# Designing a minibinder for a bacterial PIN domain

The target is a bacterial PIN domain-containing protein. Its binding site is a largely helical surface, bordered by loops and short stretches of strand, with both greasy and charged side chains.

Target sequence: MTTLFADTFYWIALADFADSAHQRALALTAARASSRIITTDEVLTEYLTFFSTAPEPLRREAAESVVGILASSVIRVIPQSRDSFLAGLQLYRARPDKGYSLVDCISMQAMRKEGLTEVLTNDRHFEQEGFRALFRDS

We start from a helical minibinder of 76 residues: QSEIRESFGGLREVMDAVLDAIDDGDDDAPNALDMLRFLMKIVLNRVRDNPEARRAFLAMVREFFRELDRRLRRRQ

Every structure and binding effect here is computed rather than measured, and may be mistaken. Each candidate changes one binder residue in the working design, the best so far, and is compared with that design.

## Asp28Asn

Problem: What does Asp28Asn do to predicted affinity?

Solution: It lowers it. Asp28, in the loop between the binder's first two helices, rests against the target's Met1 and Ser34. With Asn, no reliable binding pose emerges. The two are similar in size, so the lost charge may matter.

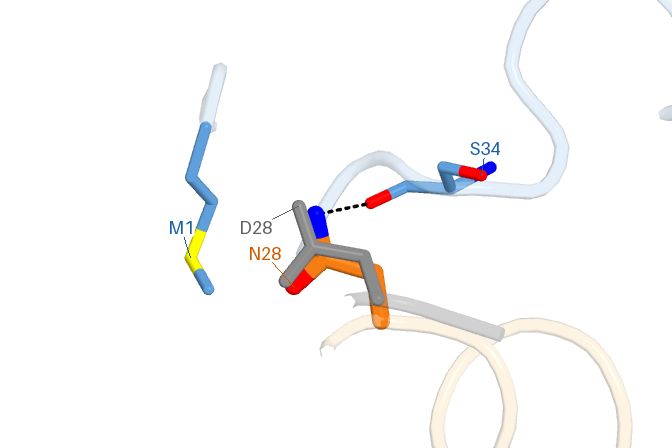
Asp28Asn near the target's Met1 and Ser34, with the old side chain gray, the new one orange and target residues blue. These views use one predicted model apiece and draw its polar contacts as dashes; the text goes by what most predictions agree on, which may be fewer bonds.

## Gly10Asp

Problem: Does Gly10Asp improve predicted binding?

Solution: No, it makes it worse. Gly10, in the first helix, grazes the target's Gln23 and Leu26. Asp leaves the placement uncertain, perhaps because a side chain crowds this close approach.

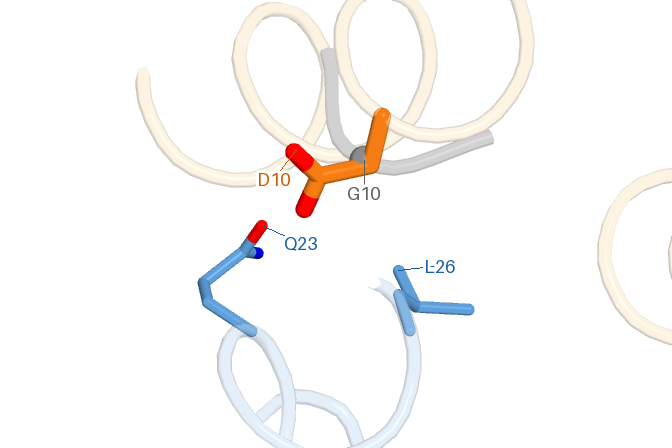
Gly10Asp beside the target's Gln23 and Leu26.

## Leu11Ile

Problem: Would the Leu11Ile variant be expected to lose grip?

Solution: No, its predicted grip tightens, and we keep the change. Both side chains only brush the target's Leu26 from the first helix, so the contacts do not explain the gain.

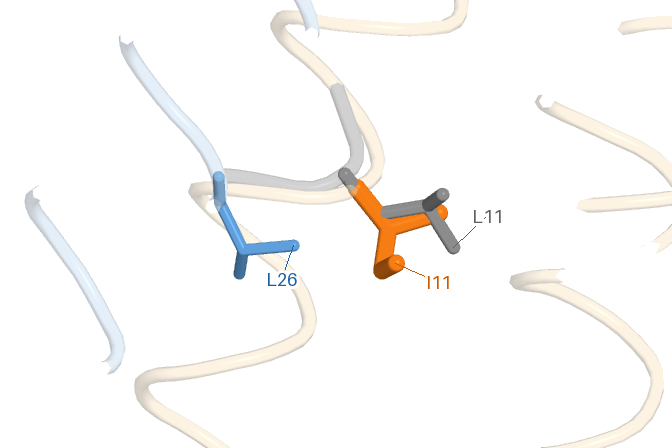
Leu11Ile near the target's Leu26.

## Phe38Lys

Problem: True or false: Phe38Lys boosts predicted affinity.

Solution: False; it falls sharply. Phe38, in the second helix, nestles against the target's Trp11, Ser65, Gly68 and Ile69. Lys yields no dependable pose, probably because it puts a charge where a ring covered a largely nonpolar patch.

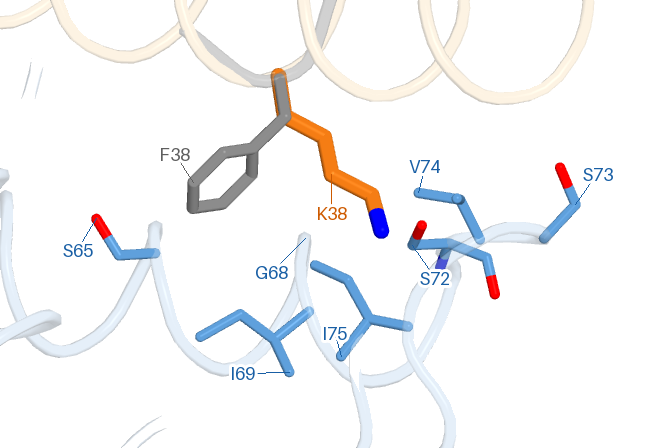
Phe38Lys laid onto the earlier pose, near the target's Ser65, Gly68 and Ile69.

## Ile11Gly

Problem: Does Ile11Gly enhance predicted affinity over the working design?

Solution: No, it greatly diminishes it. Ile11 has only slight contact with the target's Leu26, yet Gly leaves the pose unresolved. A hydrophobic side chain here may support the binder's own fold, which flexible glycine could weaken.

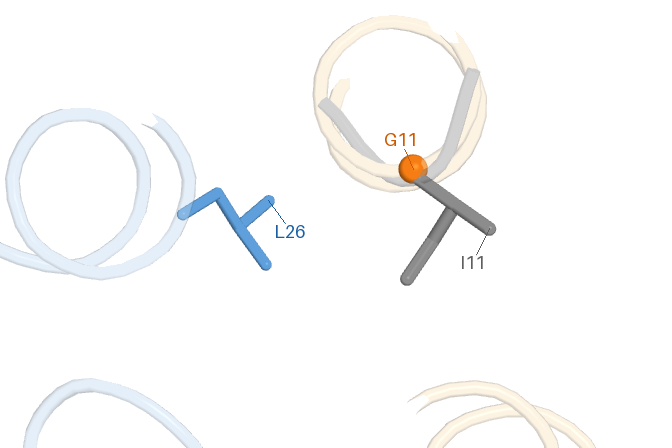
Ile11Gly near the target's Leu26.

## Ile4Leu

Problem: What does Ile4Leu do to computed affinity?

Solution: It lowers it. Either residue, early in the first helix, leans on the target's Phe17. Elsewhere, binder Asn45 gains a hydrogen bond to target Glu64, while binder Glu3 and Phe38 lose contact with target Ala18 and Gly68, respectively. The different branching may subtly reseat the binder.

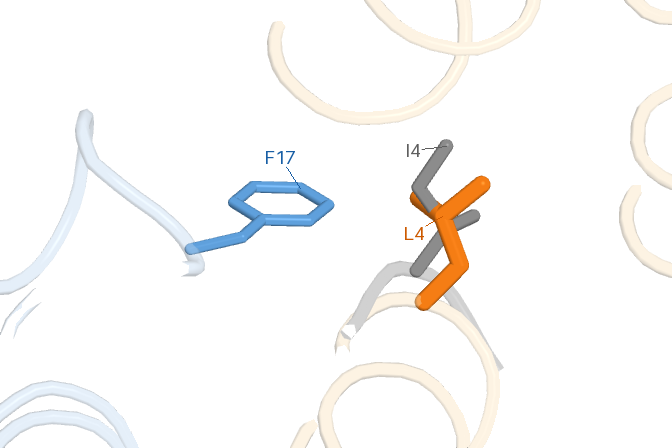
Ile4Leu beside the target's Phe17.

## Val14Met

Problem: Does Val14Met improve modelled binding?

Solution: No, it makes it much worse. Val14, in the first helix, fits against the target's Thr29 and Ala30. Met gives no trustworthy pose, suggesting too little room for a longer side chain.

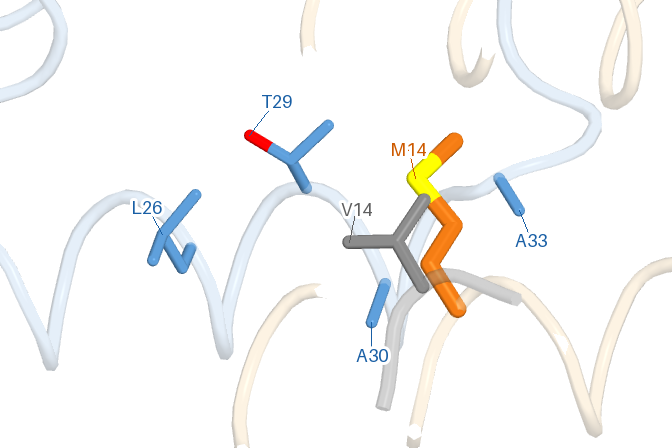
Val14Met near the target's Leu26, Thr29, Ala30 and Ala33.

## Ala17Val

Problem: Would the Ala17Val variant lose grip in the prediction?

Solution: No, its predicted grip stays about level, so Ala remains. Both residues meet the target's Ala30 from the first helix. Gains and losses elsewhere may cancel: for example, binder Ala32 gains a backbone hydrogen bond to target Ala33, while binder Asp26 loses its bond to target Ser34.

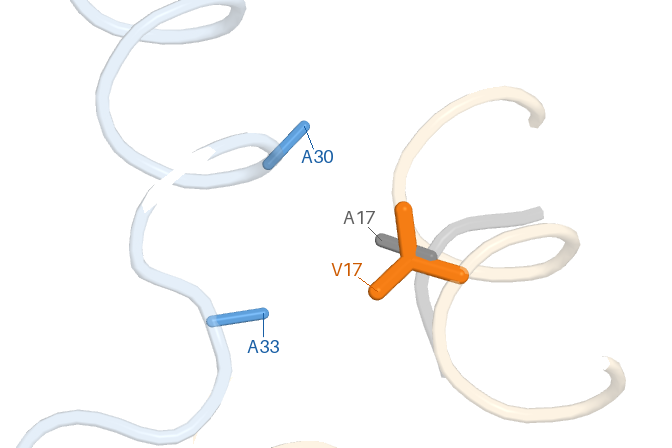
Ala17Val beside the target's Ala30 and Ala33.

## Asn45Thr

Problem: True or false: Asn45Thr boosts computed affinity.

Solution: False; it holds roughly steady, and Asn stays. Late in the second helix, Asn45 skims the target's Arg60 and Glu64, whereas Thr skims Glu61. Neither short polar side chain seems to engage these charges much.

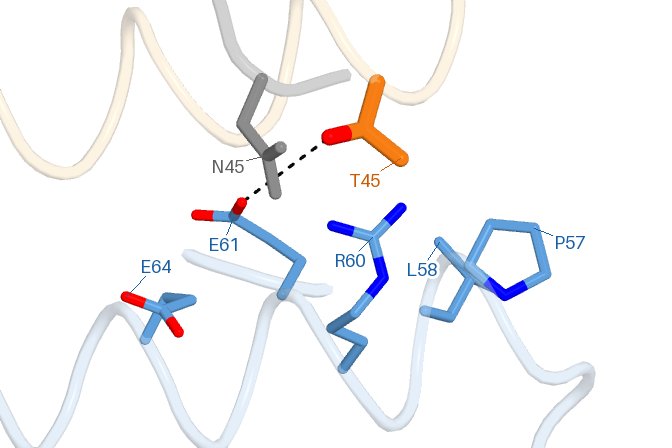
Asn45Thr near the target's Arg60, Glu61 and Glu64.

## Arg46His

Problem: Does Arg46His enhance predicted affinity over the working design?

Solution: No, it is comparable, and Arg stays. Arg46, in the second helix, lies against the target's Phe17. His preserves that contact and adds packing and a hydrogen bond with target Glu61. However, binder Ile4 leaves Phe17, possibly offsetting the gain.

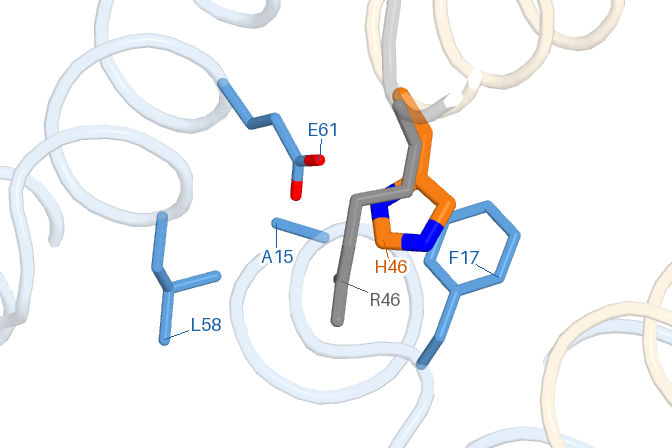
Arg46His near the target's Phe17 and Glu61.

## Asn45Arg

Problem: What does Asn45Arg do to predicted affinity?

Solution: It raises it greatly, and the change joins Ile11 in the working design. Where Asn hardly reached the target's Arg60 and Glu64, Arg forms a salt bridge with Glu61 and lies along Glu64. Length and positive charge, which Asn and Thr both lack, likely suit this acidic pair.

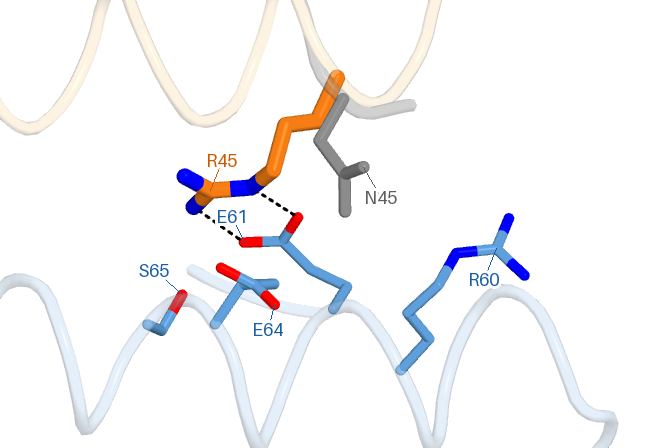
Asn45Arg among the target's Arg60, Glu61, Glu64 and Ser65.

## Arg46His alongside Arg45

Problem: With Arg45 in place, does Arg46His improve predicted binding?

Solution: Yes, and we carry it forward. His, like Arg, contacts the target's Phe17. Along the first helix, Gly10 gains a backbone hydrogen bond to target Gln23 and Glu13 meets target Ala27, while Glu3 and Ser7 release target Phe17 and His22, respectively. Removing a positive charge next to Arg45 may help, which would explain why the same change was neutral earlier.

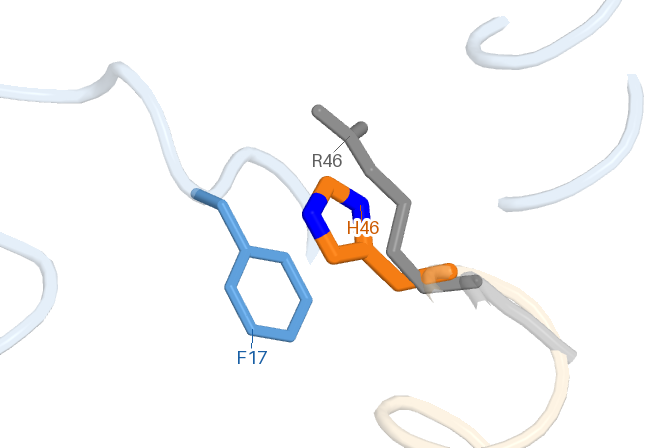
Arg46His beside the target's Phe17.

## Asp26Lys

Problem: Would the Asp26Lys variant be expected to lose grip?

Solution: Yes, its predicted grip loosens greatly. Asp26, in the loop after the first helix, hydrogen-bonds to the target's Ser34, which Lys merely grazes. The first helix also trades contacts with target Gln23, Ala27 and Ala30 for ones with Phe17 and His22. A short hydrogen-bond acceptor probably helps anchor this loop.

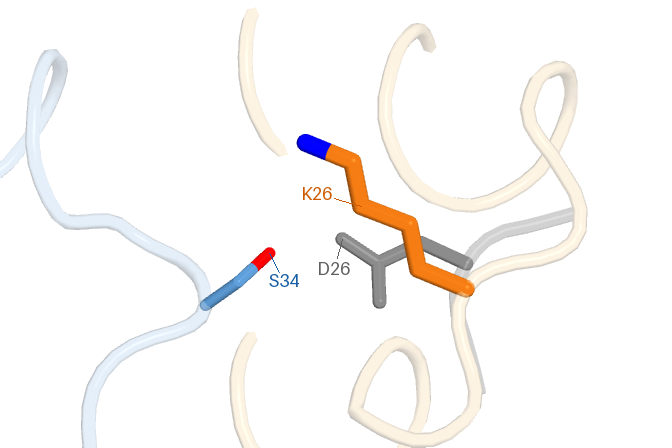
Asp26Lys near the target's Ser34.

## Met35Phe

Problem: True or false: Met35Phe boosts modelled affinity.

Solution: False; it drops steeply. From the second helix, Met35 tucks among the target's Tyr10, Thr29, Ile37 and Val74. Phe produces no convincing pose. A rigid ring presumably cannot follow a space that flexible Met fits.

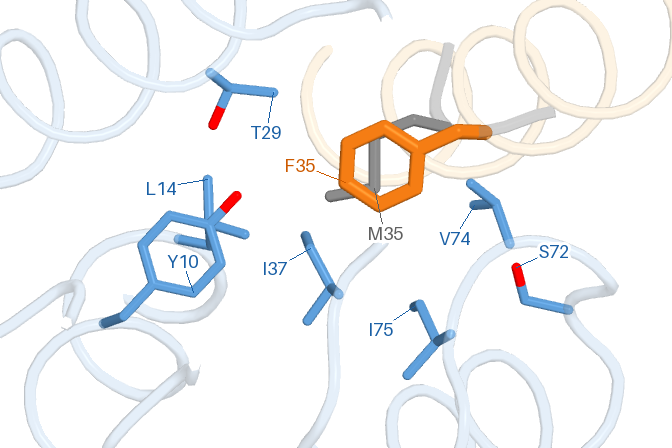
Met35Phe among the target's Tyr10, Thr29, Ile37 and Val74.

## Leu39Phe

Problem: Does Leu39Phe enhance predicted affinity over the working design?

Solution: No, it is much diminished. Leu39, one helical turn beyond Met35, meets the target's Leu14 and Leu26. With Phe, the binder cannot be placed reliably. Both side chains are hydrophobic, so size or shape is the likely trouble.

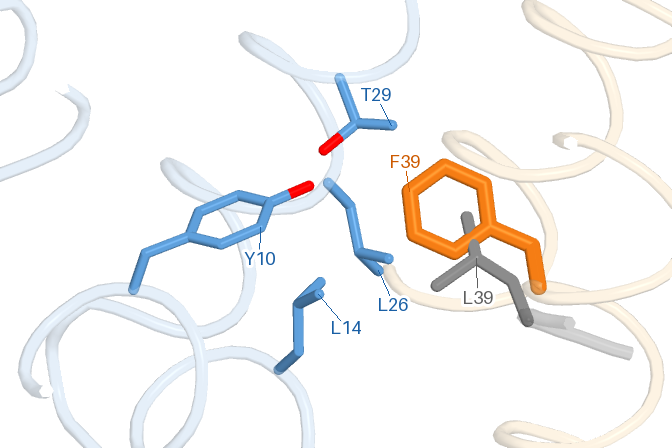
Leu39Phe near the target's Tyr10, Leu14, Leu26 and Thr29.

## Arg48Glu

Problem: What does Arg48Glu do to computed affinity?

Solution: It lowers it sharply. Arg48, in the loop after the second helix, sits near the target's like-charged Arg60. Glu removes that pairing but forms no salt bridge, scarcely reaching Arg60, and the first helix loses contacts with target Gln23, Ala27 and Ala30. The local contacts do not explain so large a fall, though the target's nearby glutamates might repel another acid.

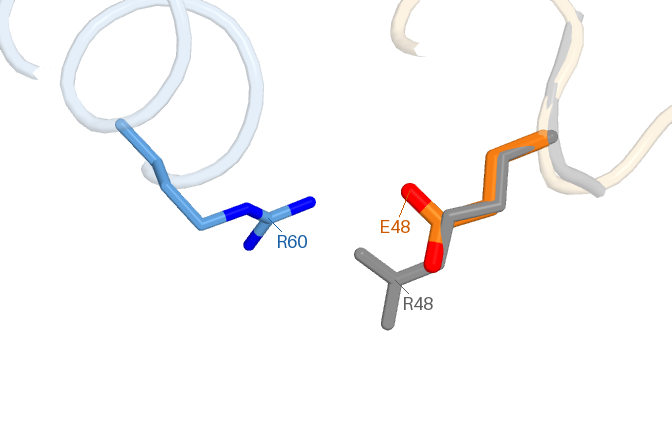
Arg48Glu near the target's Arg60.

## Gly10Met

Problem: Does Gly10Met improve predicted binding?

Solution: No, it makes it far worse. Gly10 now makes a backbone hydrogen bond to the target's Gln23, whereas Met presses on Leu26 and Ala27 and the binder shifts. New hydrogen bonds form elsewhere, but binder Glu13 loses target Ala27 and Ala30, and binder Val14 loses target Thr29. Since Asp also fared poorly, added bulk seems the common cause.

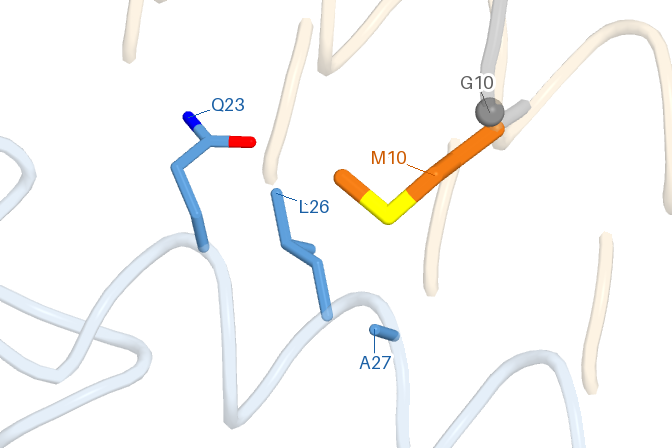
Gly10Met near the target's Gln23, Leu26 and Ala27, with the old binder laid onto the new pose.

## What this target wants from a binder

The best design combines Leu11Ile, Asn45Arg and Arg46His. It has a confidently modelled interface and is predicted to bind far better than the starting design.

Final sequence: QSEIRESFGGIREVMDAVLDAIDDGDDDAPNALDMLRFLMKIVLRHVRDNPEARRAFLAMVREFFRELDRRLRRRQ

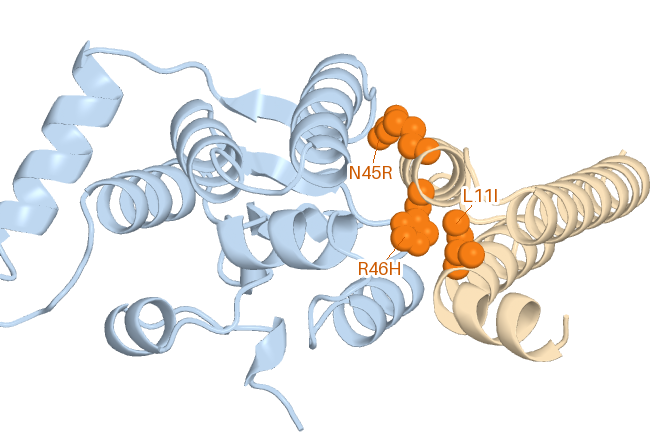
The final complex, with the target pale blue, the binder pale orange and side chains that differ from the start as orange spheres.

The predictions favor a closely fitted hydrophobic face on the binder's second helix: flexible Met35 by the target's Tyr10 and Ile37, aromatic Phe38 by its Trp11 and Ile69, and Leu39 by its Leu14 and Leu26. Binder Ile42 and Val43, never varied here, extend that face to the target's Phe17. Beside it, the largest predicted gain comes from long, positive Arg45 reaching the target's Glu61, with His46 helping once Arg45 is present.

On the binder's first helix, the predictions favor Gly10 and compact Val14 where the proteins approach closely, and Ile at positions 4 and 11. Position 17 accepts Ala or Val. In the loops, they favor Asp26 and Asp28 near the target's Ser34, and Arg over Glu at position 48.

They argue against extra bulk at binder positions 10, 14, 35 and 39, glycine at 11, lysine at 26 or 38, and reversing a charge merely because a like charge lies nearby.